The starting design was a 76-residue minibinder that lay along an exposed strand of an archaeal Roadblock/LAMTOR2 domain-containing protein. Nothing was tested at the bench, so all structures and binding effects here are computed predictions.

Target sequence: MCSLPLVIDALLRPLADLPGVVSVHLIDPDGFVVQTNGQPAGTDEIERWQSLVQTADKEAMTTLVMEQGYLILAPVSLRTLAVKCQRTTNLGAIRRVIKNLEWPA

Starting binder: QERPYALLLDSDKLYEEYKKNGSFTISLALIKKPGVKKVYLVEYDENDNELAVEGEIVPEGDTVKIKFSKYVALKQ

Folding the sequences together gives this model.
């Protein structure tokens, strides 16, 4: 019998393993980090991500472009999925994987 | 933390607004909070190739109108 944390870990593992992905965070609306793959982000950074997602239109996927990489912020169900990846990453491929995730009810 | 310089927006709603009007409107906060200077509307074809349109930022109070003028390739 799989618990919800184990189900979410298994769901996000393929995304975290894609070439160029540095980290994956799944964040509840109240700021609680449900799942982390890779290096954990600090509390201040997570707050900034959520503030930006709340400012964006519902259902929009927002990507920040930085010198060293991309930060993808996707609203998924009632949570925020944050993906850091290298500048060499295929954003279209990452986007397709995110869009195809099958979230548990 | 690294400072971002561009924002990529992937939204069916904004794309439809752009198709109708040649522009769309977003909150000024969406640009100011990350401190970006460039905004792109992005879409992806069936082979995951990104198509980006660079937008000109036209402030209108606490919102900004994003007018799009040319396709660019986003290089990795």
């Amino acid at each position: 019998m799989c618990s919800l944390p184990l189900v979410i870990d298994a769901l996000l593992r393929p995304l975290a393993d894609l070439p160029g992905v540095v980290s994956v965070h799944l964040i509840d609306p109240d700021g609680f980090v449900v799942q982390t793959n890779g290096q954990p982000a600090g509390t201040d950074e997570i707050e900034r991500w959520q503030s930006l997602v709340q400012t964006a239109d519902k259902e929009a996927m927002t990507t920040l472009v930085m010198e060293q990489g991309y930060l993808i912020l996707a609203p998924v169900s009632l949570r925020t999925l944050a993906v850091k990846c290298q500048r060499t990453t295929n954003l279209g491929a990452i986007r397709r994987v995110i869009k195809n995730l099958e979230w548990p009810a | 933390q690294e400072r971002p310089y561009a924002l990529l927006l992937d939204s069916d709603k904004l794309y439809e607004e752009y198709k109708k009007n040649g522009s769309f409107t977003i909150s000024l906060a969406l640009i100011k909070k990350p401190g970006v200077k460039k905004v792109y509307l992005v879409e992806y074809d069936e082979n995951d190739n990104e198509l980006a349109v660079e937008g000109e930022i036209v402030p209108e109070g606490d919102t900004v109108k994003i007018k799009f003028s040319k396709y660019v390739a986003l290089k990795q």

The binder's first strand paired with the target's through backbone hydrogen bonds: Tyr5 and Ala6 to target Val65, Leu8 to Thr63, and Asp10 to Met61. On one flank, binder Leu30, Lys33 and Pro34 met the target helix bearing Ser51, Leu52 and Thr55. On the other, binder Tyr44 and Asp48 reached the helix running from Leu91 to Arg96.

The first variant, p.Ala29Lys, weakened the modelled interaction. This position in the binder's second helix only grazed target Thr55 with either side chain, so the added charge found no partner. Salt bridges appeared elsewhere, but binder Leu8 and Tyr44 lost hydrophobic contact with target Val65 and Leu91, respectively.

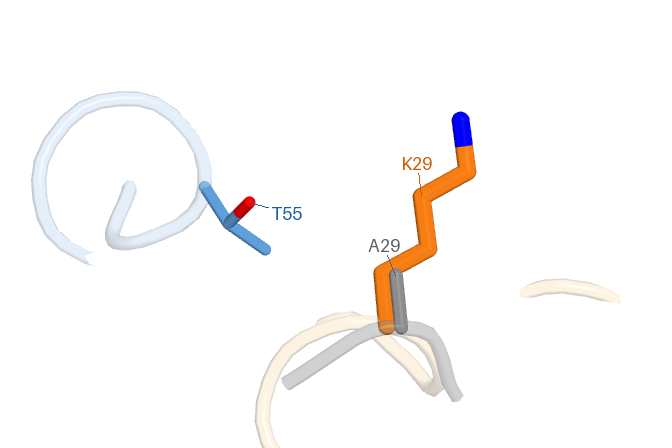
The p.Ala29Lys site near target Thr55, with the old side chain gray, the new one orange and target residues blue. These views use one predicted model apiece and draw its polar contacts as dashes; the description keeps to bonds found in a majority of the models.

With p.Glu46Tyr, predicted binding was about the same. The loop glutamate had only brushed target Arg96, and tyrosine made no lasting contact, suggesting that this side chain mattered little. Glu46 stayed.

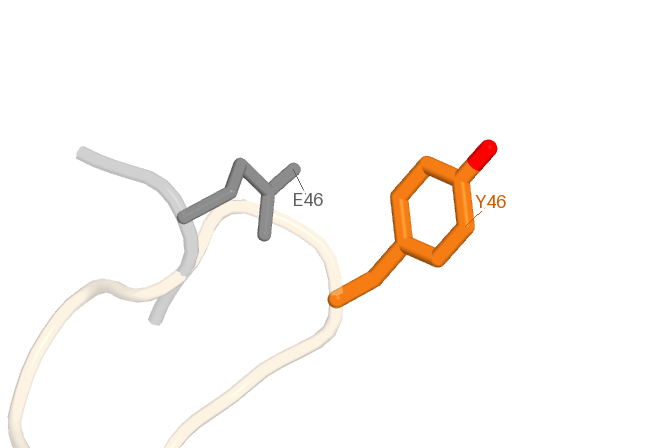
The p.Glu46Tyr site, with the old binder laid onto the new pose and no target residue close enough to draw.

The mutation p.Ala6Met made the modelled interaction weaker. Methionine kept alanine's backbone bond and contact with target Val65, but binder Tyr44 came away from target Leu91, Gly92 and Arg95. A longer side chain within the paired strand may have shifted how the binder sat.

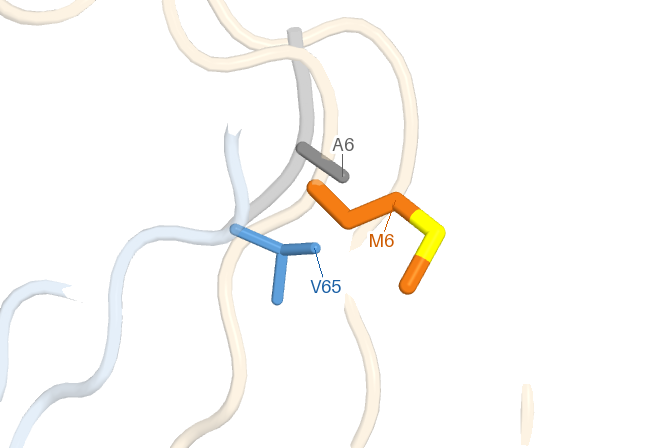
The p.Ala6Met site beside target Val65.

The modelled interaction grew stronger with p.Tyr71Glu, and this variant became the working design. Neither residue made steady contact with the target from this binder loop, so the contacts did not explain the gain.

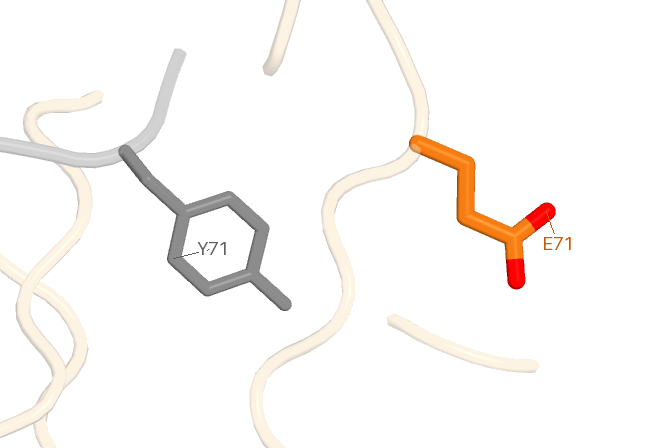
The p.Tyr71Glu site, with the old binder laid onto the new pose and no target residue near enough to show.

On that background, p.Pro4Glu left predicted binding much weaker. Proline had nestled against target Leu64 and Met66, whereas glutamate merely skimmed Val65, and binder Glu2 lost its hold on target Met66 through Gln68. A rigid, nonpolar ring probably suited this greasy patch and steadied the approach to the strand in a way a flexible acid could not.

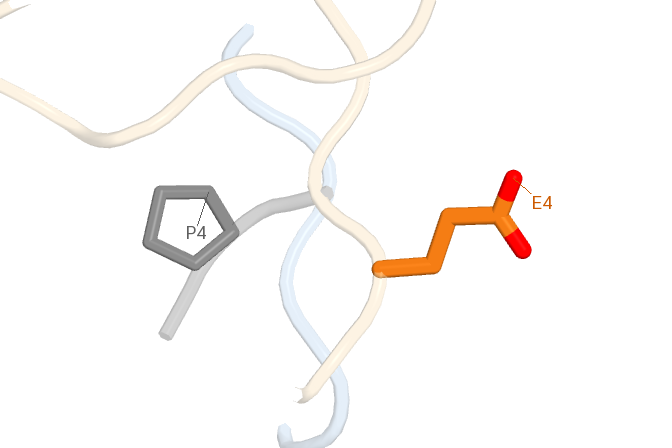
The p.Pro4Glu site, with the old binder laid onto the new pose and no target residue within drawing range.

Shortening a strand residue with p.Leu8Val made little difference to the modelled interaction. Valine kept the backbone bond to target Thr63 but gave up leucine's side-chain contacts with Thr63 and Val65. Its preference for strands, or new contacts between the binder and target Lys99, may have compensated. Leu8 was retained.

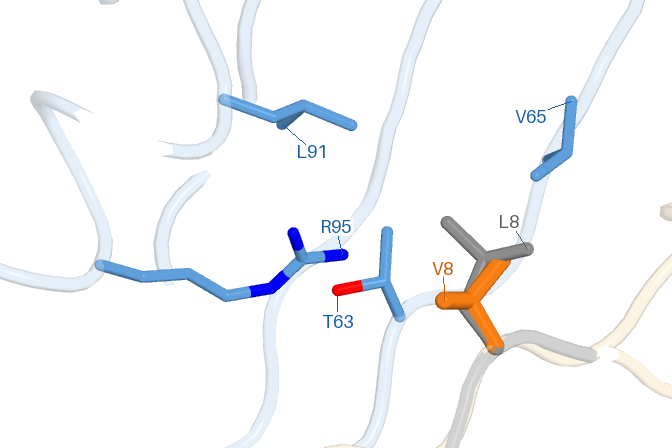
The p.Leu8Val site with target Thr63, Val65, Leu91 and Arg95.

The charge reversal p.Glu46Lys also left predicted binding essentially unchanged. In the working design this position bonded to target Arg96 through its backbone, which lysine could do equally well. The mutation was not kept.

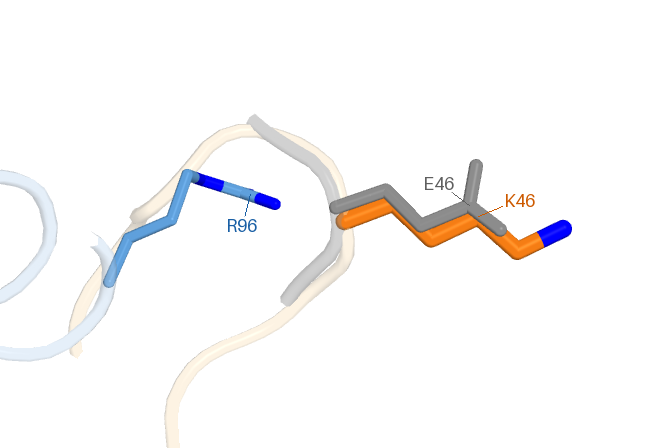
The p.Glu46Lys site beside target Arg96.

Next, p.Ala6Phe sharply weakened the modelled interaction. Position 6 still paired with target Val65, but its neighbors suffered: binder Pro4 left target Met66, and Tyr5 lost its side-chain contact with Val65 and its hydrogen bond to Arg87. The ring was probably too bulky to let this end of the strand settle.

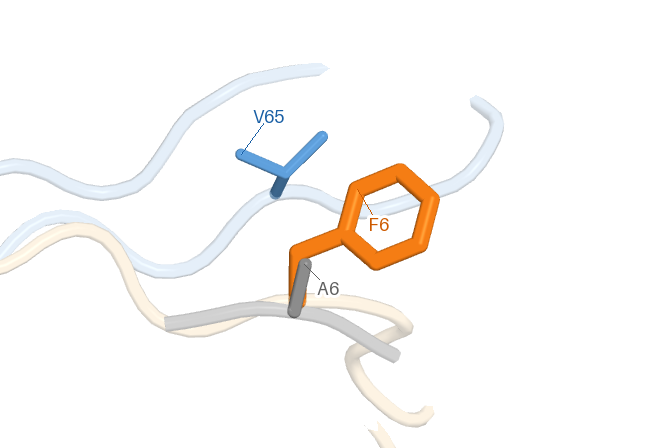
The p.Ala6Phe site beside target Val65.

Predicted binding was also far weaker with p.Leu7Trp. Leucine had rested on target Thr62, and tryptophan reached Leu64 as well, but binder Lys33 lost its hydrogen bond to target Thr55. The indole may have crowded the space between the paired strands and the neighboring helices.

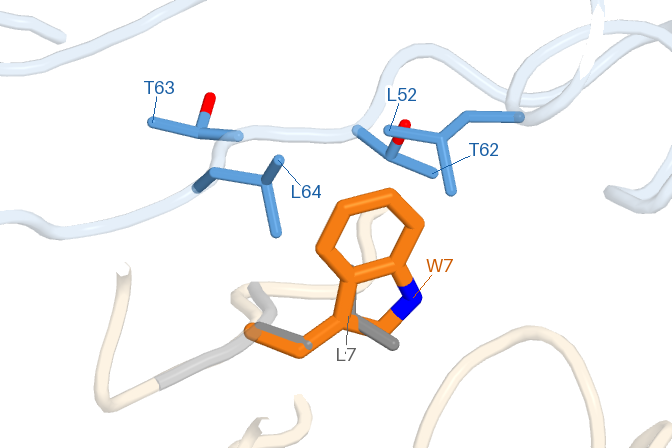
The p.Leu7Trp site among target Leu52, Thr62, Thr63 and Leu64.

With p.Asp48Ser, the modelled interaction weakened. Aspartate had lain against target Gly92, Ala93 and Arg96, forming a salt bridge with the arginine. Serine, small and neutral, only just reached Asn90 and Arg96, so the loss of both charge pairing and close fit was the likely cause.

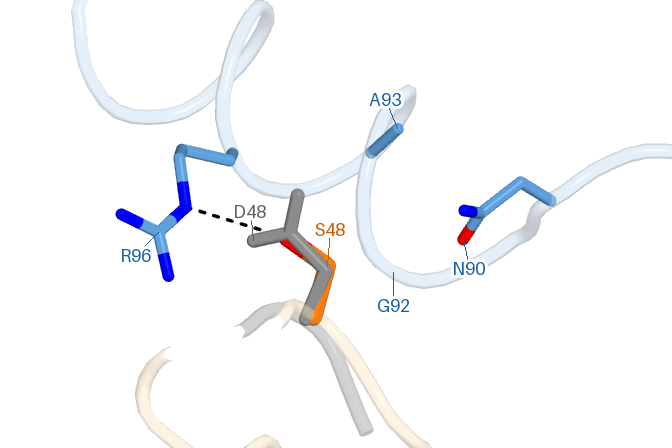
The p.Asp48Ser site with target Asn90, Gly92, Ala93 and Arg96.

The variant p.Tyr5Lys held predicted binding roughly level and was set aside. Tyrosine had covered target Val65 and Met66 and hydrogen-bonded to Arg87, while lysine leaned on Glu67 instead. The backbone bond to Val65 survived and may have mattered more than the ring, though proximity to an acid could also have helped.

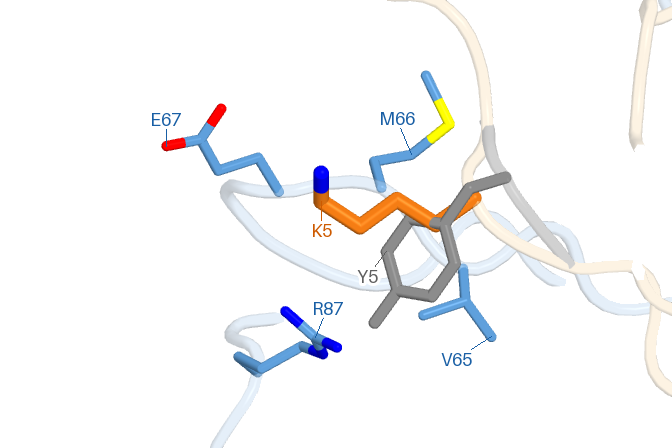
The p.Tyr5Lys site with target Val65, Met66, Glu67 and Arg87.

A much weaker modelled interaction followed p.Val36Trp. The loop valine had scarcely met target Leu64, whereas tryptophan pressed on both Leu52 and Leu64. Binder Pro4 lost its own contact with Leu64, and the hydrogen bonds from binder Tyr5 to target Arg87 and from Lys33 to Thr55 disappeared. The large ring seemed to displace an arrangement that already fitted.

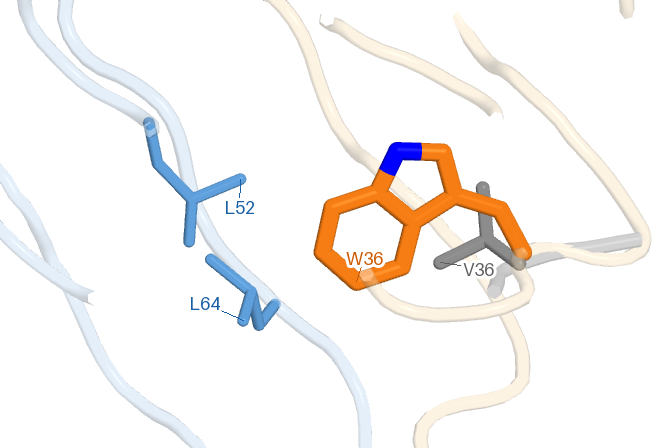
The p.Val36Trp site beside target Leu52 and Leu64.

Back in the first strand, p.Ala6Asn greatly weakened predicted binding. The contacts with target Val65 persisted, but binder Leu30 slipped off target Leu52 and Glu46 lost its backbone bond to Arg96. Burying an amide beside valine may have been costly. More broadly, methionine, phenylalanine and asparagine are all larger than alanine, which pointed to limited room.

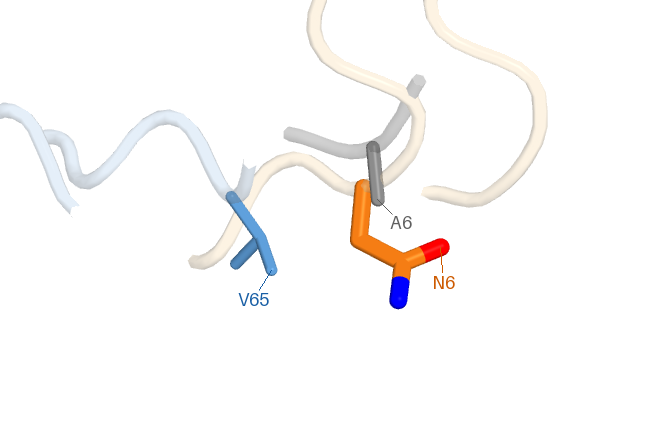
The p.Ala6Asn site beside target Val65.

The mutation p.Leu9Phe made the modelled interaction far weaker. Both side chains lay at the very edge of contact with target Met61 and Thr62, and binder Leu7 even gained contact with target Leu64. The contacts offered no explanation, although the ring might have strained the binder's own packing.

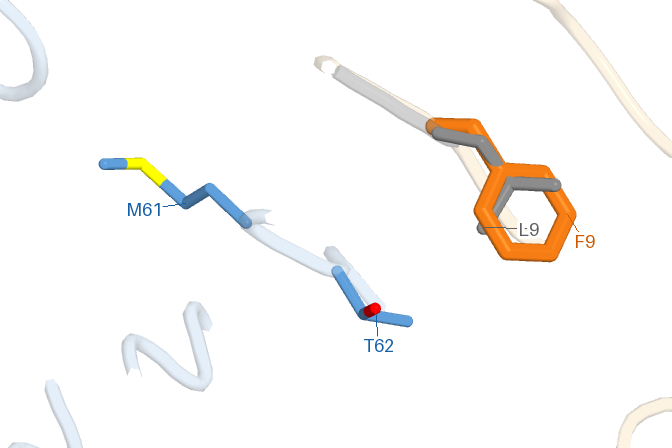
The p.Leu9Phe site near target Met61 and Thr62.

With p.Lys33Leu, predicted binding hardly moved. Lysine's hydrogen bonds to target Ser51 and Thr55 gave way to nonpolar contact with Leu52 and Leu64. Elsewhere, binder Asp12 gained salt bridges to target Arg95 and Lys99, while Leu30 lost touch with Leu52. Gains and losses apparently balanced, and Lys33 remained.

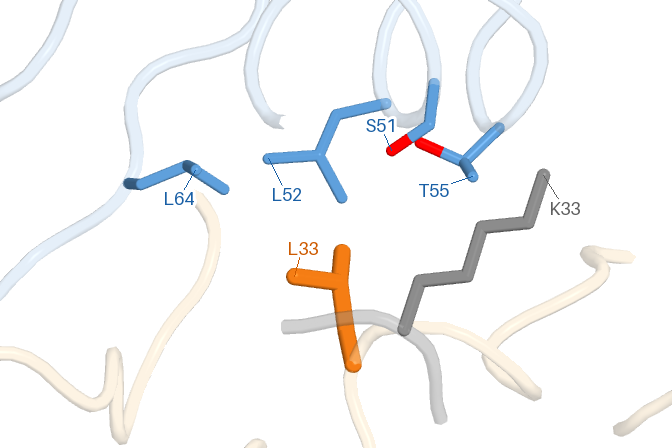
The p.Lys33Leu site among target Ser51, Leu52, Thr55 and Leu64.

The variant p.Ser27Leu strengthened the modelled interaction and became the working design, carrying Glu71 with it. Serine had fallen almost short of target Thr55, but leucine settled against it with no contacts lost elsewhere. It probably filled a gap beside binder Leu30, covering the threonine's nonpolar surface.

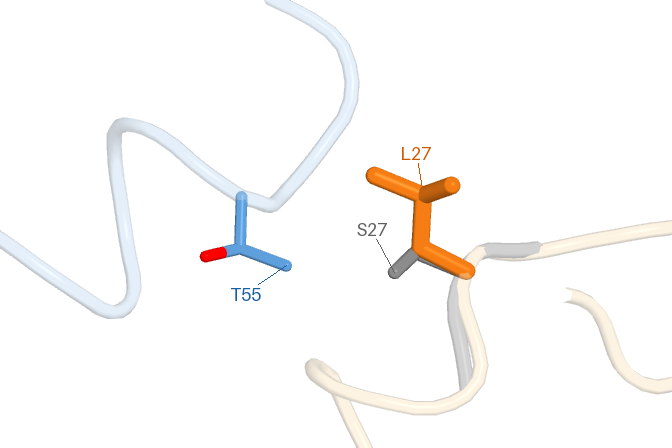
The p.Ser27Leu site beside target Thr55.

Against this new working design, p.Tyr44Glu gave weaker predicted binding. Tyrosine had lain across target Leu91, Gly92 and Arg95. Glutamate exchanged all that for a salt bridge to Arg95, and binder Leu8 and Asp48 lost contact with target Val65 and Gly92, respectively. An exposed ion pair was apparently worth less than a ring lying on the helix.

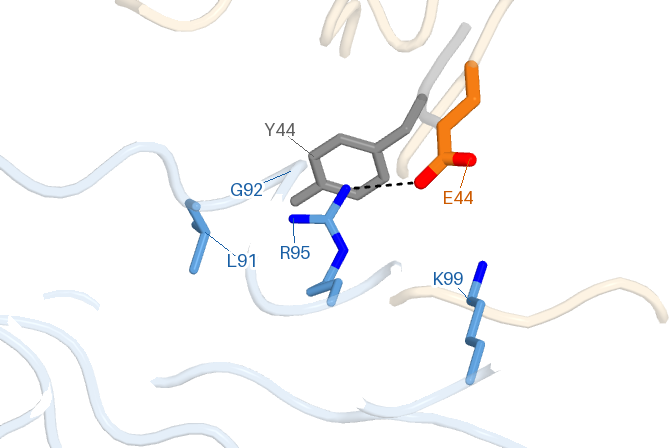
The p.Tyr44Glu site with target Leu91, Gly92, Arg95 and Lys99.

The swap p.Leu9Ile left the modelled interaction much as it was and was not adopted. Isoleucine still skirted target Met61, though no longer Thr62, while binder Lys33 replaced Leu30 against target Leu52. Given the phenylalanine result, this position seemed to accept a leucine-sized aliphatic residue more readily than an aromatic one.

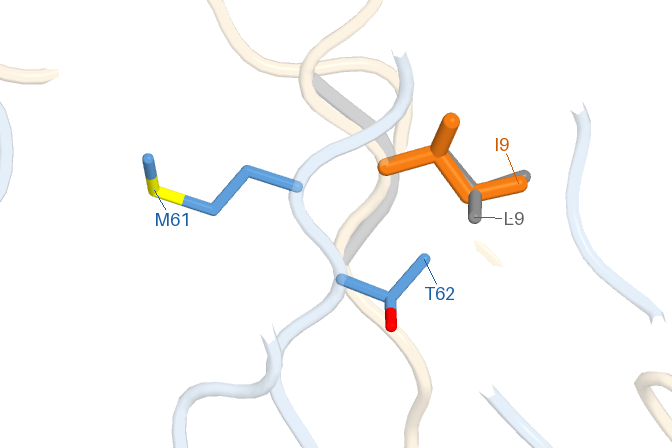
The p.Leu9Ile site near target Met61 and Thr62.

The best design overall combined p.Tyr71Glu and p.Ser27Leu. Its interface was confidently predicted, and its modelled interaction was stronger than that of the starting design.

Final binder: QERPYALLLDSDKLYEEYKKNGSFTILLALIKKPGVKKVYLVEYDENDNELAVEGEIVPEGDTVKIKFSKEVALKQ

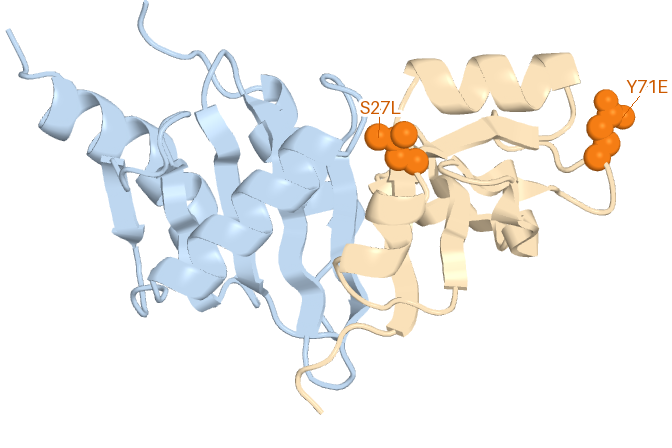
The whole final complex, with the target pale blue, the binder pale orange and the side chains of Leu27 and Glu71 as orange spheres.

For this target, the predictions favored a binder strand paired with Met61, Thr63 and Val65, supported by close contact with both flanking helices. Along that strand, they preferred proline at binder position 4 against target Leu64 and Met66, a small alanine at 6, and moderate aliphatic side chains at 7 and 9. On one flank, they favored leucine at binder position 27 against target Thr55. On the other, they favored tyrosine at 44 over target Leu91, Gly92 and Arg95, and aspartate at 48 facing Arg96. Glutamate at 71 also helped, for no visible reason.

Binder positions 5, 8, 33 and 46 tolerated the substitutions tried. The predictions argued against anything larger than alanine at 6, bulky aromatics at 7, 9 or 36, lysine at 29, removing the acid at 48, and trading the close-fitting rings at 4 or 44 for a charge.